Engineering an antibody against a Bizionia heavy metal-binding domain-containing protein

The surface this antibody covers is a helical face, acidic toward one end and bearing lysines toward the other, together with neighbouring strands. It belongs to a heavy metal-binding domain-containing protein from Bizionia, of which the sequence shown may be a single domain.

Target: MIVTTTASVEGYKIIEYKGLVSASTVHSKVTSFMYRVEKFLESMEDNIDEAKQDALEKLQVKTQAINANAIVGVTIDMKTDTNTGYILLSVTGTAVTII

Starting antibody Fv: VH: EVQLVESGGGLIQPGGSLRLSCAASGFTISSSVMSWVRQAPGKGLEWVSVIRRSGGTLYADSVKGRFTISRDNSKNTLYLQMSSLRAEDTAVYYCAREKAALLAYWGQGTMVTVSS VL: DIQMTQSPFTLSASVGDRVTITCRASQSINDNLNWYQQKPGKAPKLLIYAAFILQSGVPSRFSGSESGTDFTLTISSLQPEDFATYYCQQDLIYPYTFGQGTKVEIK

The predicted pose of the binder on its target:
């Protein structure tokens, strides 16, 4: 499935707009930050990558459920809870049919 | 076809150790998010642990420090090493594959009984 | 942790009845709510995900709804194969948490 931040897909025509789709997930905080900055940054990168993958998969499953074949105009919002260190990630896009 | 087959359950005394296995077929465990979920007899479902795509692990507070989730990618097998077992760990243990954070694929479960 | 409070614990119904099961999350989970069916001696089976969406192969008599942190599973016309235990579960944040279950029994 094509998932893009652009409003359209070069070489394809949007023939139907199926509506807004969104998904969210939360991932755990970094566990080793007190010791080493480099280990803290590596752990944070892993958490962000897992959260992005989960949120995008949720978004694609929802898009398939409404019989769309692409998602355009995707935005990704990420927020870290400063008290807990959890990562909140939200993705939103427009489900479309392209040919 | 996705299939998950748990094994290694049995009767064990409190304080003992046991390793559960979950043989996977129809997909590659190393690139998948895999969980253990347990159900005490006559009770509800309790999430136990997850191993993420990166190999990172998370545990329920009830088992943290006593259980270890791992995988052997060459055997396409998920493990749950249980130690310092308690009576409250008595349950059917299911392995499950998460897809899009959904527990859509479950094994048949393996029974662990912790009793004197 | 997010607690999922499910009611009722047990529900007696006849074939053809409309059955409603409720689940409340202890905090906002948006639509990150799943419903499972479990028959004795079997693993749970995913019925509904994202609060509303039927899993492939699930009959259309099953439906989900949400109002804030309150979620509802509805079976519009109960069939003999629907006598089972039903669980809600949140998948927003680990640890994933389940409701206590609702056993739907023959009246």
């Amino acid at each position: 499935m094509i998932v893009t931040t652009t409003a359209s897909v070069e070489g394809y025509k949007i023939i139907e707009y199926k509506g807004l789709v969104s998904a969210s997930t939360v991932h755990s905080k970094v566990t080793s930050f007190m010791y080493r900055v480099e280990k803290f940054l590596e752990s944070m990168e892993d958490n962000i990558d897992e959260a992005k993958q989960d949120a995008l998969e949720k978004l694609q499953v929802k898009t398939q459920a409404i019989n769309a074949n692409a998602i355009v105009g995707v935005t990704i919002d990420m927020k870290t809870d400063t008290n807990t260190g959890y990562i909140l990630l939200s993705v939103t896009g427009t489900a479309v049919t392209i040919i | 076809e996705v299939q998950l087959v748990e094994s290694g359950g049995g009767l064990i005394q409190p304080g003992g150790s046991l390793r559960l296995s979950c043989a996977a077929s129809g997909f590659t465990i190393s690139s998948s998010v895999m969980s253990w979920v347990r159900q005490a007899p006559g009770k509800g479902l309790e999430w136990v642990s997850v191993i993420r795509r990166s190999g990172g692990t998370l545990y329920a507070d009830s088992v943290k420090g006593r259980f270890t989730i791992s995988r052997d990618n060459s055997k396409n097998t998920l493990y749950l090493q249980m130690s310092s077992l308690r009576a409250e760990d008595t349950a059917v243990y299911y392995c499950a594959r998460e897809k899009a954070a959904l527990l859509a694929y479950w094994g048949q479960g393996t029974m662990v009984t912790v009793s004197s | 942790d997010i607690q999922m409070t499910q009611s009722p614990f047990t529900l007696s119904a006849s074939v053809g009845d409309r059955v409603t099961i409720t689940c409340r999350a202890s905090q906002s989970i948006n639509d990150n709510l799943n419903w499972y069916q479990q028959k004795p001696g079997k693993a749970p089976k995913l019925l509904i995900y994202a609060a509303f969406i039927l899993q492939s192969g699930v009959p259309s008599r099953f439906s989900g709804s949400e109002s804030g942190t309150d979620f509802t599973l509805t079976i519009s016309s109960l069939q003999p194969e629907d006598f089972a235990t039903y669980y809600c579960q949140q998948d927003l944040i680990y640890p994933y948490t389940f409701g206590q279950g609702t056993k739907v029994e023959i009246k």

The prefixes H: and L: mark the antibody's heavy and light chains, and unprefixed residues belong to the target. Numbering runs sequentially along each chain. Every structure and binding effect described here is computed rather than measured.

At the start, the heavy chain's binding loops (CDRs) face acidic Glu50, Asp54 and Glu57. The light chain meets Lys58, Val61, Lys62 and the strand from Ser24 to Val26. Each mutant is made from, and compared with, the best design so far, called the current lead.

Combining H:R52E and H:G56R in CDR-H2 with L:D91N in CDR-L3 gives a better predicted binder. H:Gly56 had no steady contact, whereas H:Arg56 hydrogen-bonds to His27, Asn47 and the Ser28 backbone, taking over the Asn47 bond from H:Arg52. H:Glu52 still bonds to His27 but sits near the like charges of Glu50 and Asp54. L:Asn91 keeps a backbone hydrogen bond to Lys58 while giving up the salt bridge. The new arginine's reach plausibly outweighs these costs, and all three mutations enter the current lead.

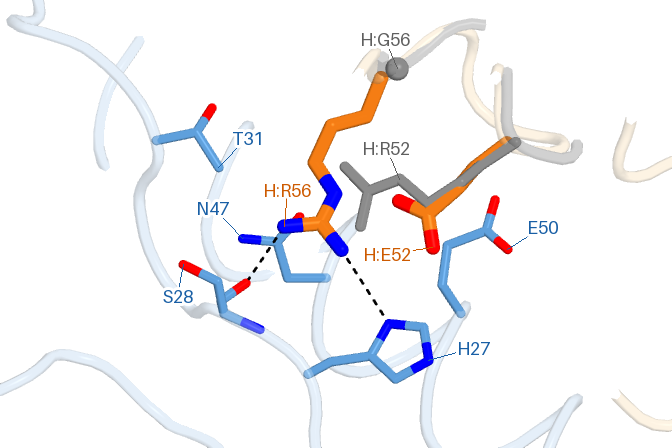
H:R52E and H:G56R near His27, Asn47 and Glu50, with old side chains gray, new ones orange and target residues blue. Dashes in these pictures mark polar contacts in a single prediction; a bond that most other predictions lack is treated as absent in the text.

With H:R53H in CDR-H2 and L:I53S in CDR-L2, the antibody is predicted to bind far more weakly. It cannot be placed reliably on the target, so only the former contacts offer clues. H:Arg53 formed salt bridges with Glu50, Asp54 and Glu57, which a shorter, mostly neutral histidine is unlikely to match. Serine also removes the bulk that L:Ile53 laid against Lys62 and Ala65.

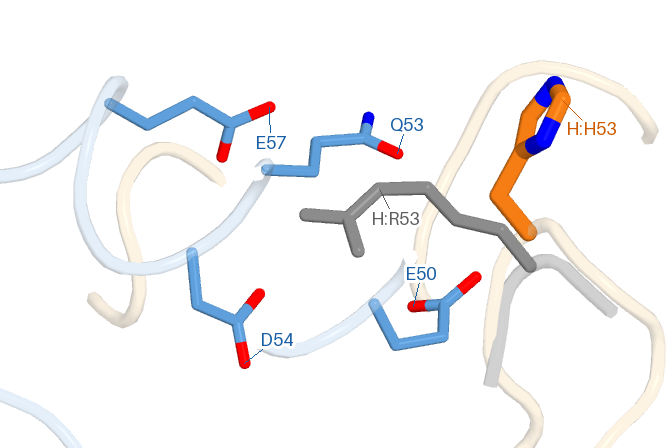
H:R53H beside Glu50, Gln53, Asp54 and Glu57.

The pair H:R56K and L:N32V, the latter in CDR-L1, makes a much poorer predicted binder, with no dependable pose. Lysine keeps the charge but lacks the branched tip with which arginine bonds to several partners. Valine's side chain cannot replace the hydrogen bonds from L:Asn32 to Ser24 and Lys58. Either loss could be responsible.

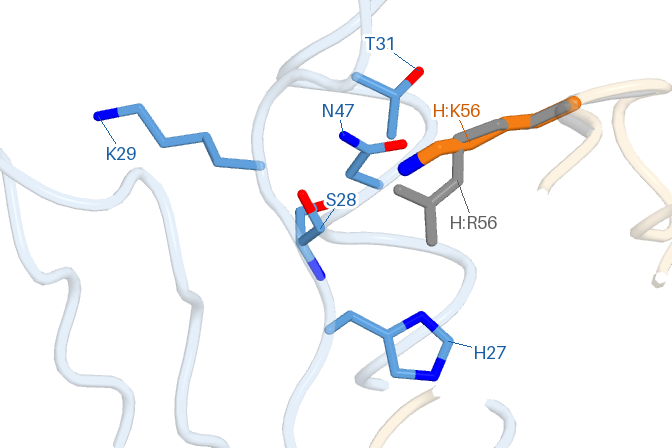
H:R56K, overlaid on the earlier design's pose, near His27, Ser28 and Asn47.

A mutant carrying H:E52Y, H:R53L and, in CDR-L1, L:N30H is predicted to bind much more weakly. Its position is uncertain. Leucine cannot pair with the acids that H:Arg53 engaged, while the two new rings may disturb the hydrogen bonds from H:Glu52 to His27 and from L:Asn30 to Ser24.

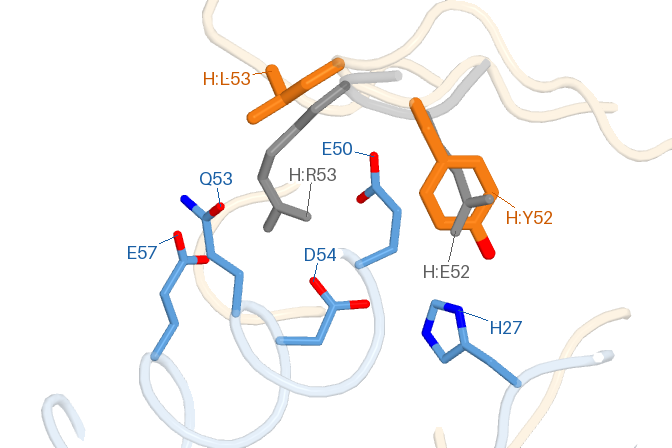
H:R53L and H:E52Y, overlaid on the earlier design's pose, near His27, Glu50, Asp54 and Glu57.

H:A100H in CDR-H3, together with L:L92Q in CDR-L3, yields a far poorer predicted binder whose placement is unresolved. H:Ala100 fitted against Glu57 and Val61, where histidine may be too large. L:Leu92 lay against Thr25 and Val26 and hydrogen-bonded to both through its backbone. Polar glutamine may support that strand pairing less well.

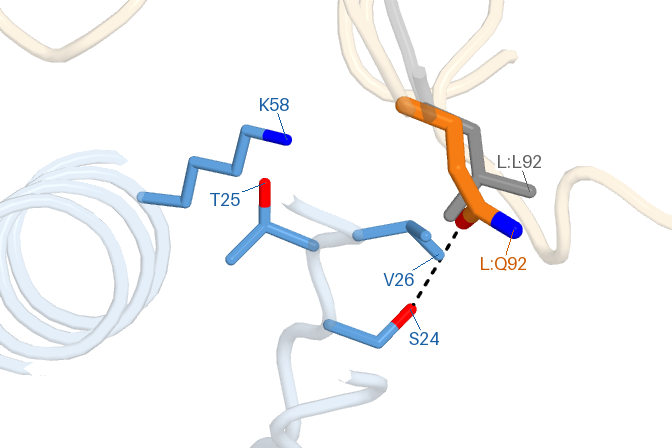
L:L92Q beside Ser24, Thr25, Val26 and Lys58.

When H:S54T and H:L58S in CDR-H2 accompany L:I93F in CDR-L3, the antibody is predicted to bind far more weakly. No trustworthy complex emerges. H:Ser54 touched Asp46 and bonded through its backbone to Glu50, while H:Leu58 had no steady contact. Phenylalanine might crowd the space L:Ile93 filled against Val26 and Tyr86, but the cause is unclear.

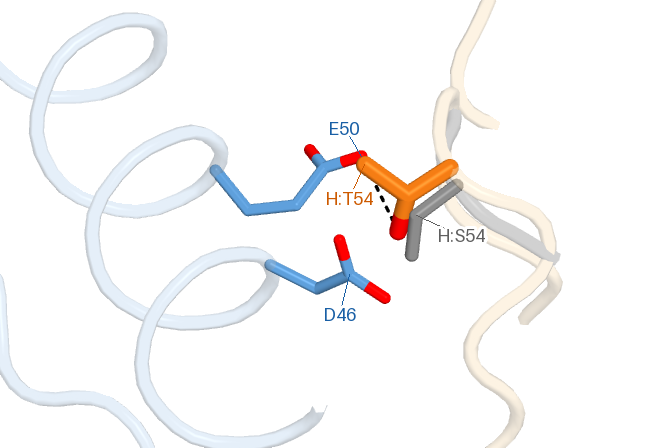
H:S54T beside Asp46 and Glu50.

The combination of H:R53Y, L:D31Q in CDR-L1 and L:I53S is a much poorer predicted binder, lacking a credible pose. It removes charges from two separate sites, since H:Arg53 paired with the acidic patch and L:Asp31 with Lys62. Neutral replacements cannot form those salt bridges, and the hydrophobic contact of L:Ile53 probably suffers too.

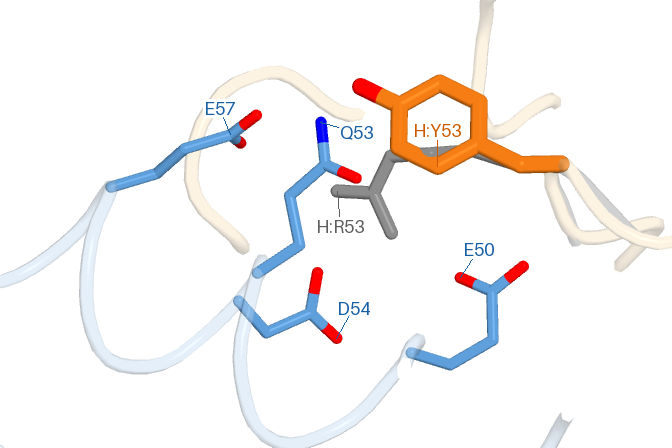
H:R53Y, overlaid on the earlier design's pose, near Glu50, Asp54 and Glu57.

H:S54T with L:I93M and the framework mutation L:Y49F is predicted to bind about as tightly as the current lead, which is retained. H:Thr54 adds packing and a hydrogen bond to Glu50. L:Phe49 still rests on Val61, suggesting that the tyrosine hydroxyl is dispensable, and flexible L:Met93 still meets Val26 and Tyr86. Since threonine is tolerated here, the earlier loss with H:S54T more likely came from H:L58S or L:I93F.

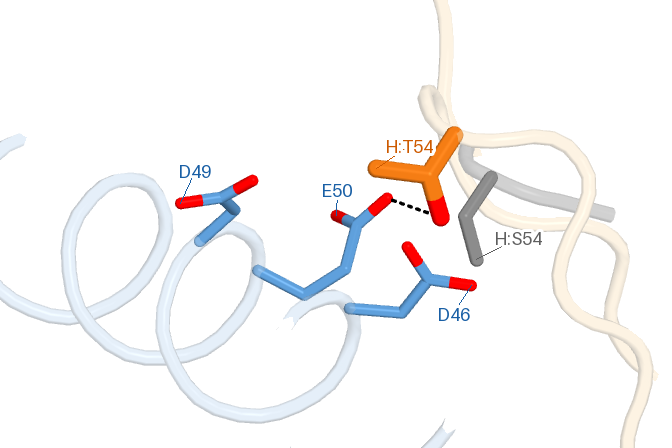
H:S54T near Asp46, Asp49 and Glu50.

Introducing L:Y49I, L:A50W in CDR-L2 and L:L92S produces a poorer predicted binder. L:Trp50 gains packing against Lys58 and Val61, and L:Asp31 gains a salt bridge to Lys58. However, L:Ile49 only grazes Val61, and L:Ser92 keeps just the backbone bond to Val26, losing leucine's packing on the strand. H:Arg56 also loses its bonds to His27 and Ser28. Added bulk in one place apparently fails to repay these losses.

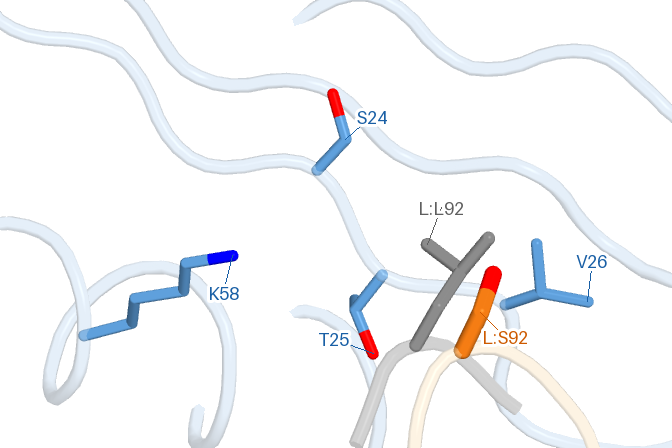
L:L92S beside Ser24, Thr25, Val26 and Lys58.

A mutant with H:R53L and, in CDR-H3, H:A101S is predicted to bind far more weakly. H:Leu53 merely brushes Glu50, and all the former arginine's salt bridges are gone. H:Ser101 gains a hydrogen bond to Asp54, where alanine had only skimmed Lys58. That modest gain seems unable to offset leaving a cluster of acids without its positive partner.

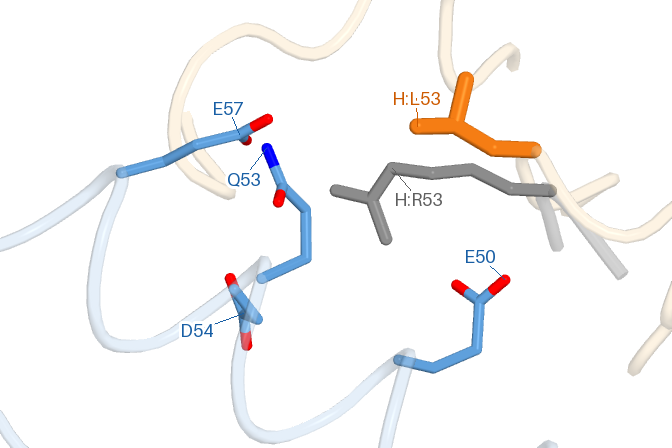
H:R53L beside Glu50, Gln53, Asp54 and Glu57.

The reversions H:E52R and L:N91D, joined by H:R56L, give a poorer predicted binder. H:Arg52 forms salt bridges with Glu50 and Asp54, and L:Asp91 regains its bridge to Lys58. H:Leu56, though, hardly reaches Asn47 and makes none of arginine's hydrogen bonds. Because the other changes look favorable, the result suggests that H:Arg56 matters more than these extra charge pairs.

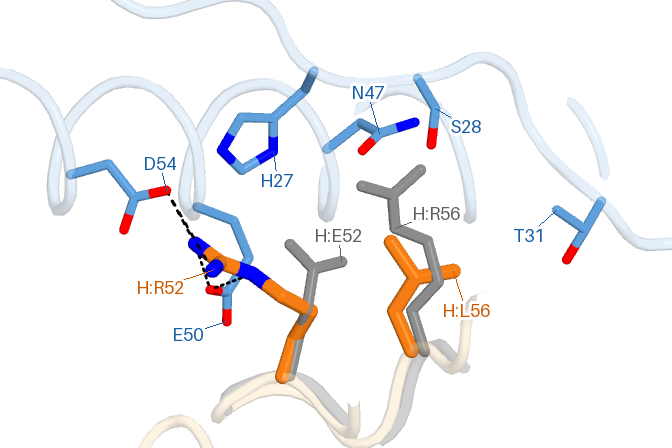
H:E52R and H:R56L near His27, Asn47, Glu50 and Asp54.

Together, L:D31Y, L:A50E and L:N91I are predicted to make the antibody bind much more weakly. The complex cannot be modelled with confidence. Tyrosine removes the acid that paired with Lys62, and glutamate at L:50, where alanine scarcely met that lysine, evidently does not rescue it. Branched isoleucine may also disturb the backbone bond from L:91 to Lys58.

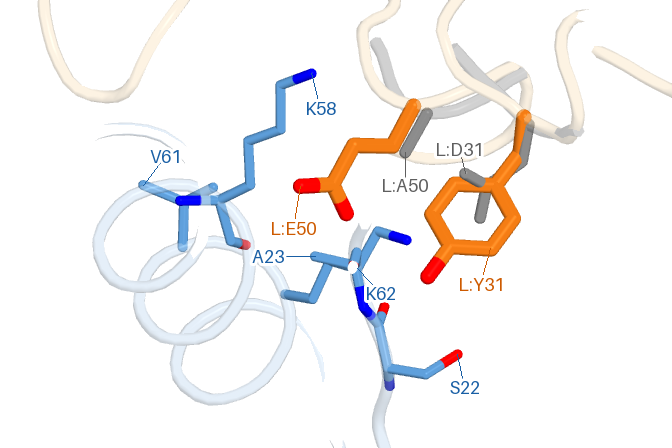
L:A50E and L:D31Y, overlaid on the earlier design's pose, near Lys58, Val61 and Lys62.

H:T57S in CDR-H2 plus L:D31E makes a poorer predicted binder. Neither residue at H:57 contacts the target steadily, and L:Glu31 preserves the salt bridge to Lys62. H:Arg56 shifts its hydrogen bond from the backbone of Ser28 to the side chain. These small differences do not clearly explain the loss.

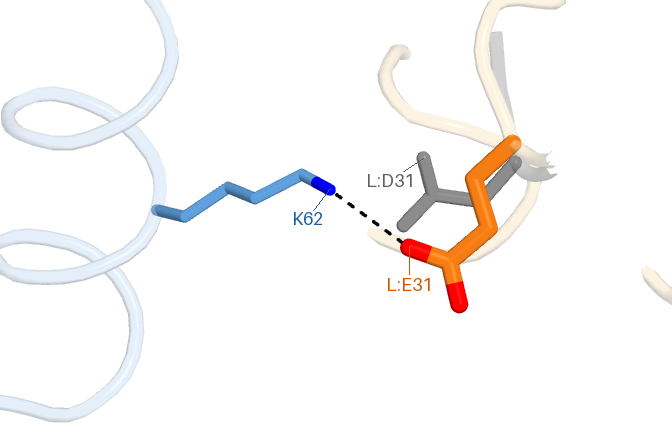
L:D31E beside Lys62.

With H:V33D in CDR-H1, H:R56G and H:A100S, the antibody is predicted to bind far more weakly, and its pose is in doubt. H:Val33 lay at the edge of Glu50, so aspartate there could be repelled. Glycine removes the side chain that bonded to His27, Ser28 and Asn47, while serine puts a polar group near Val61.

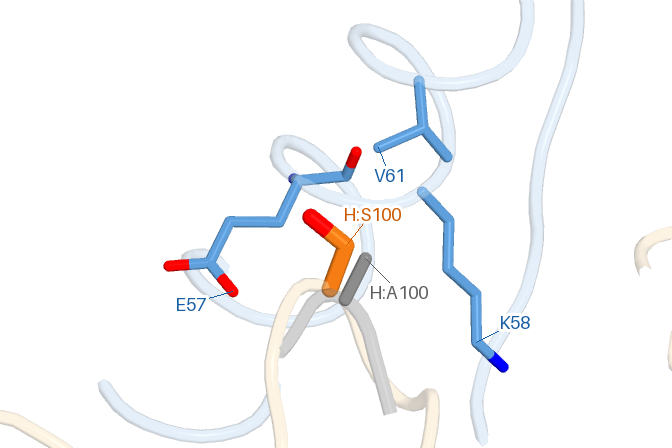
H:A100S, overlaid on the earlier design's pose, near Glu57, Lys58 and Val61.

Combining H:R53P, H:L58R and L:D31T gives a far poorer predicted binder with no settled placement. Proline lacks both arginine's charge and the backbone NH that can bond to Glu50, and threonine cannot form a salt bridge with Lys62. An arginine at H:58, previously out of steady contact, does not appear to compensate.

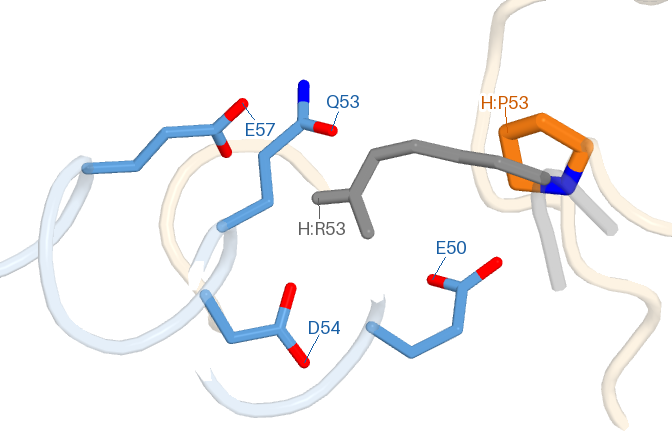
H:R53P, overlaid on the earlier design's pose, near Glu50, Asp54 and Glu57.

The mutant bearing H:K99H in CDR-H3 and L:N30G is predicted to bind more tightly. H:His99 packs against Glu57, which lysine hardly reached, and neighbouring H:Ala100 gains contact with Lys58. L:Gly30 gives up the hydrogen bond to Ser24, so that bond appears expendable. A closer fit of CDR-H3 may explain the gain, although the mutations are not tested separately. Both join the current lead.

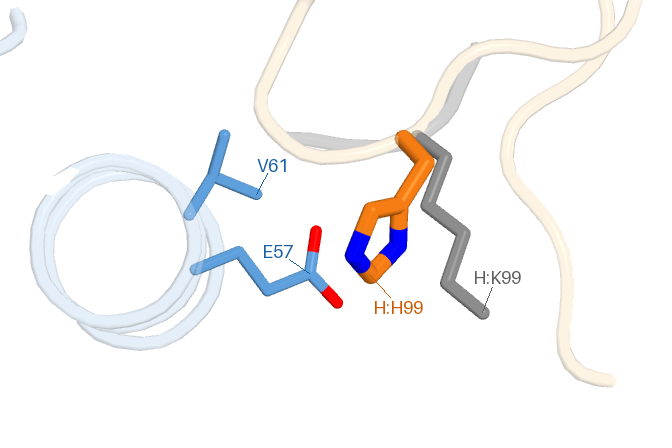
H:K99H beside Glu57 and Val61.

Adding H:E52Q, H:S54N and H:A101R yields a better predicted binder. H:Gln52 keeps its packing on Glu50 without placing a negative charge beside Glu50 and Asp54. H:Asn54 retains the backbone bond to Glu50 and packs against it instead of Asp46. Where alanine made almost no contact, H:Arg101 forms a salt bridge with Asp54, bonds to the Val26 backbone and lies against Thr25 and Lys58. H:Ala100 loses its contact with Val61, and L:Leu92 trades a bond to Thr25 for packing on Ser24. Reduced repulsion and the arginine spanning helix and strand probably both help, and all three mutations are kept.

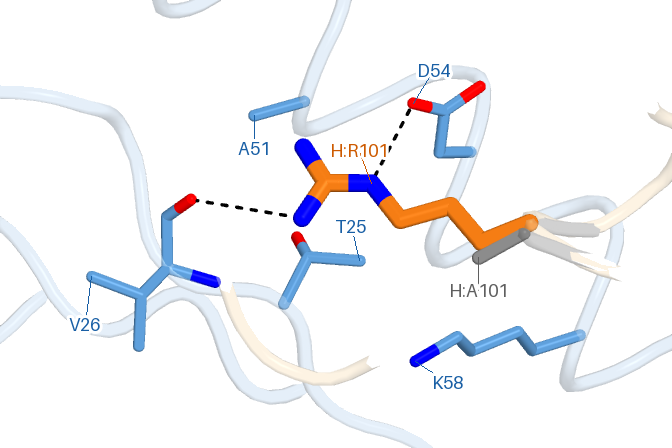
H:A101R among Thr25, Val26, Asp54 and Lys58.

This mutant is the best design overall, a far better predicted binder than the starting antibody, with a confidently modelled interface. Relative to the start, it carries H:R52Q, H:S54N, H:G56R, H:K99H, H:A101R, L:N30G and L:D91N.

Final antibody Fv: VH: EVQLVESGGGLIQPGGSLRLSCAASGFTISSSVMSWVRQAPGKGLEWVSVIQRNGRTLYADSVKGRFTISRDNSKNTLYLQMSSLRAEDTAVYYCAREHARLLAYWGQGTMVTVSS VL: DIQMTQSPFTLSASVGDRVTITCRASQSIGDNLNWYQQKPGKAPKLLIYAAFILQSGVPSRFSGSESGTDFTLTISSLQPEDFATYYCQQNLIYPYTFGQGTKVEIK

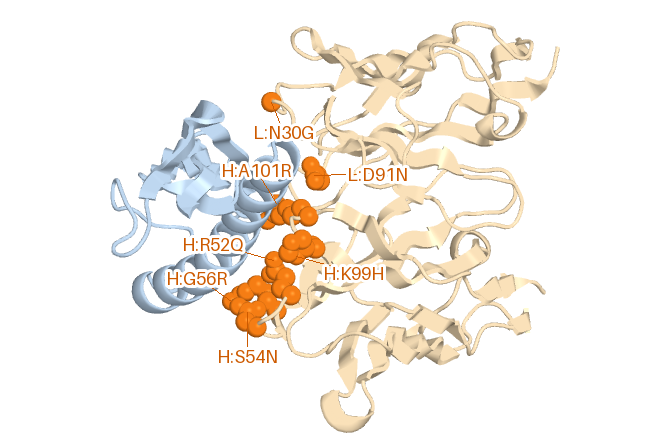
The whole final complex, with the target pale blue, the antibody pale orange and side chains that differ from the start as orange spheres.

The predictions favor long, positive side chains along the acidic helix: H:Arg53 against Glu50, Asp54 and Glu57, H:Arg56 against Asp46 and Asn47, and H:Arg101 against Asp54. Around them they favor neutral polar residues at H:52 and H:54, histidine at H:99 and a small alanine at H:100. On the light chain, they favor L:Asp31 opposite Lys62, asparagines at L:32 and L:91 near Lys58, an aromatic ring at L:49 over Val61, and aliphatic side chains at L:53, L:92 and L:93, with L:92 pairing its backbone with Val26.

Because the mutations come in groups, each position's contribution remains an inference. The clearest things to avoid are replacing H:Arg53, H:Arg56 or L:Asp31 and making L:92 polar, since every mutant that does so is predicted to bind more weakly.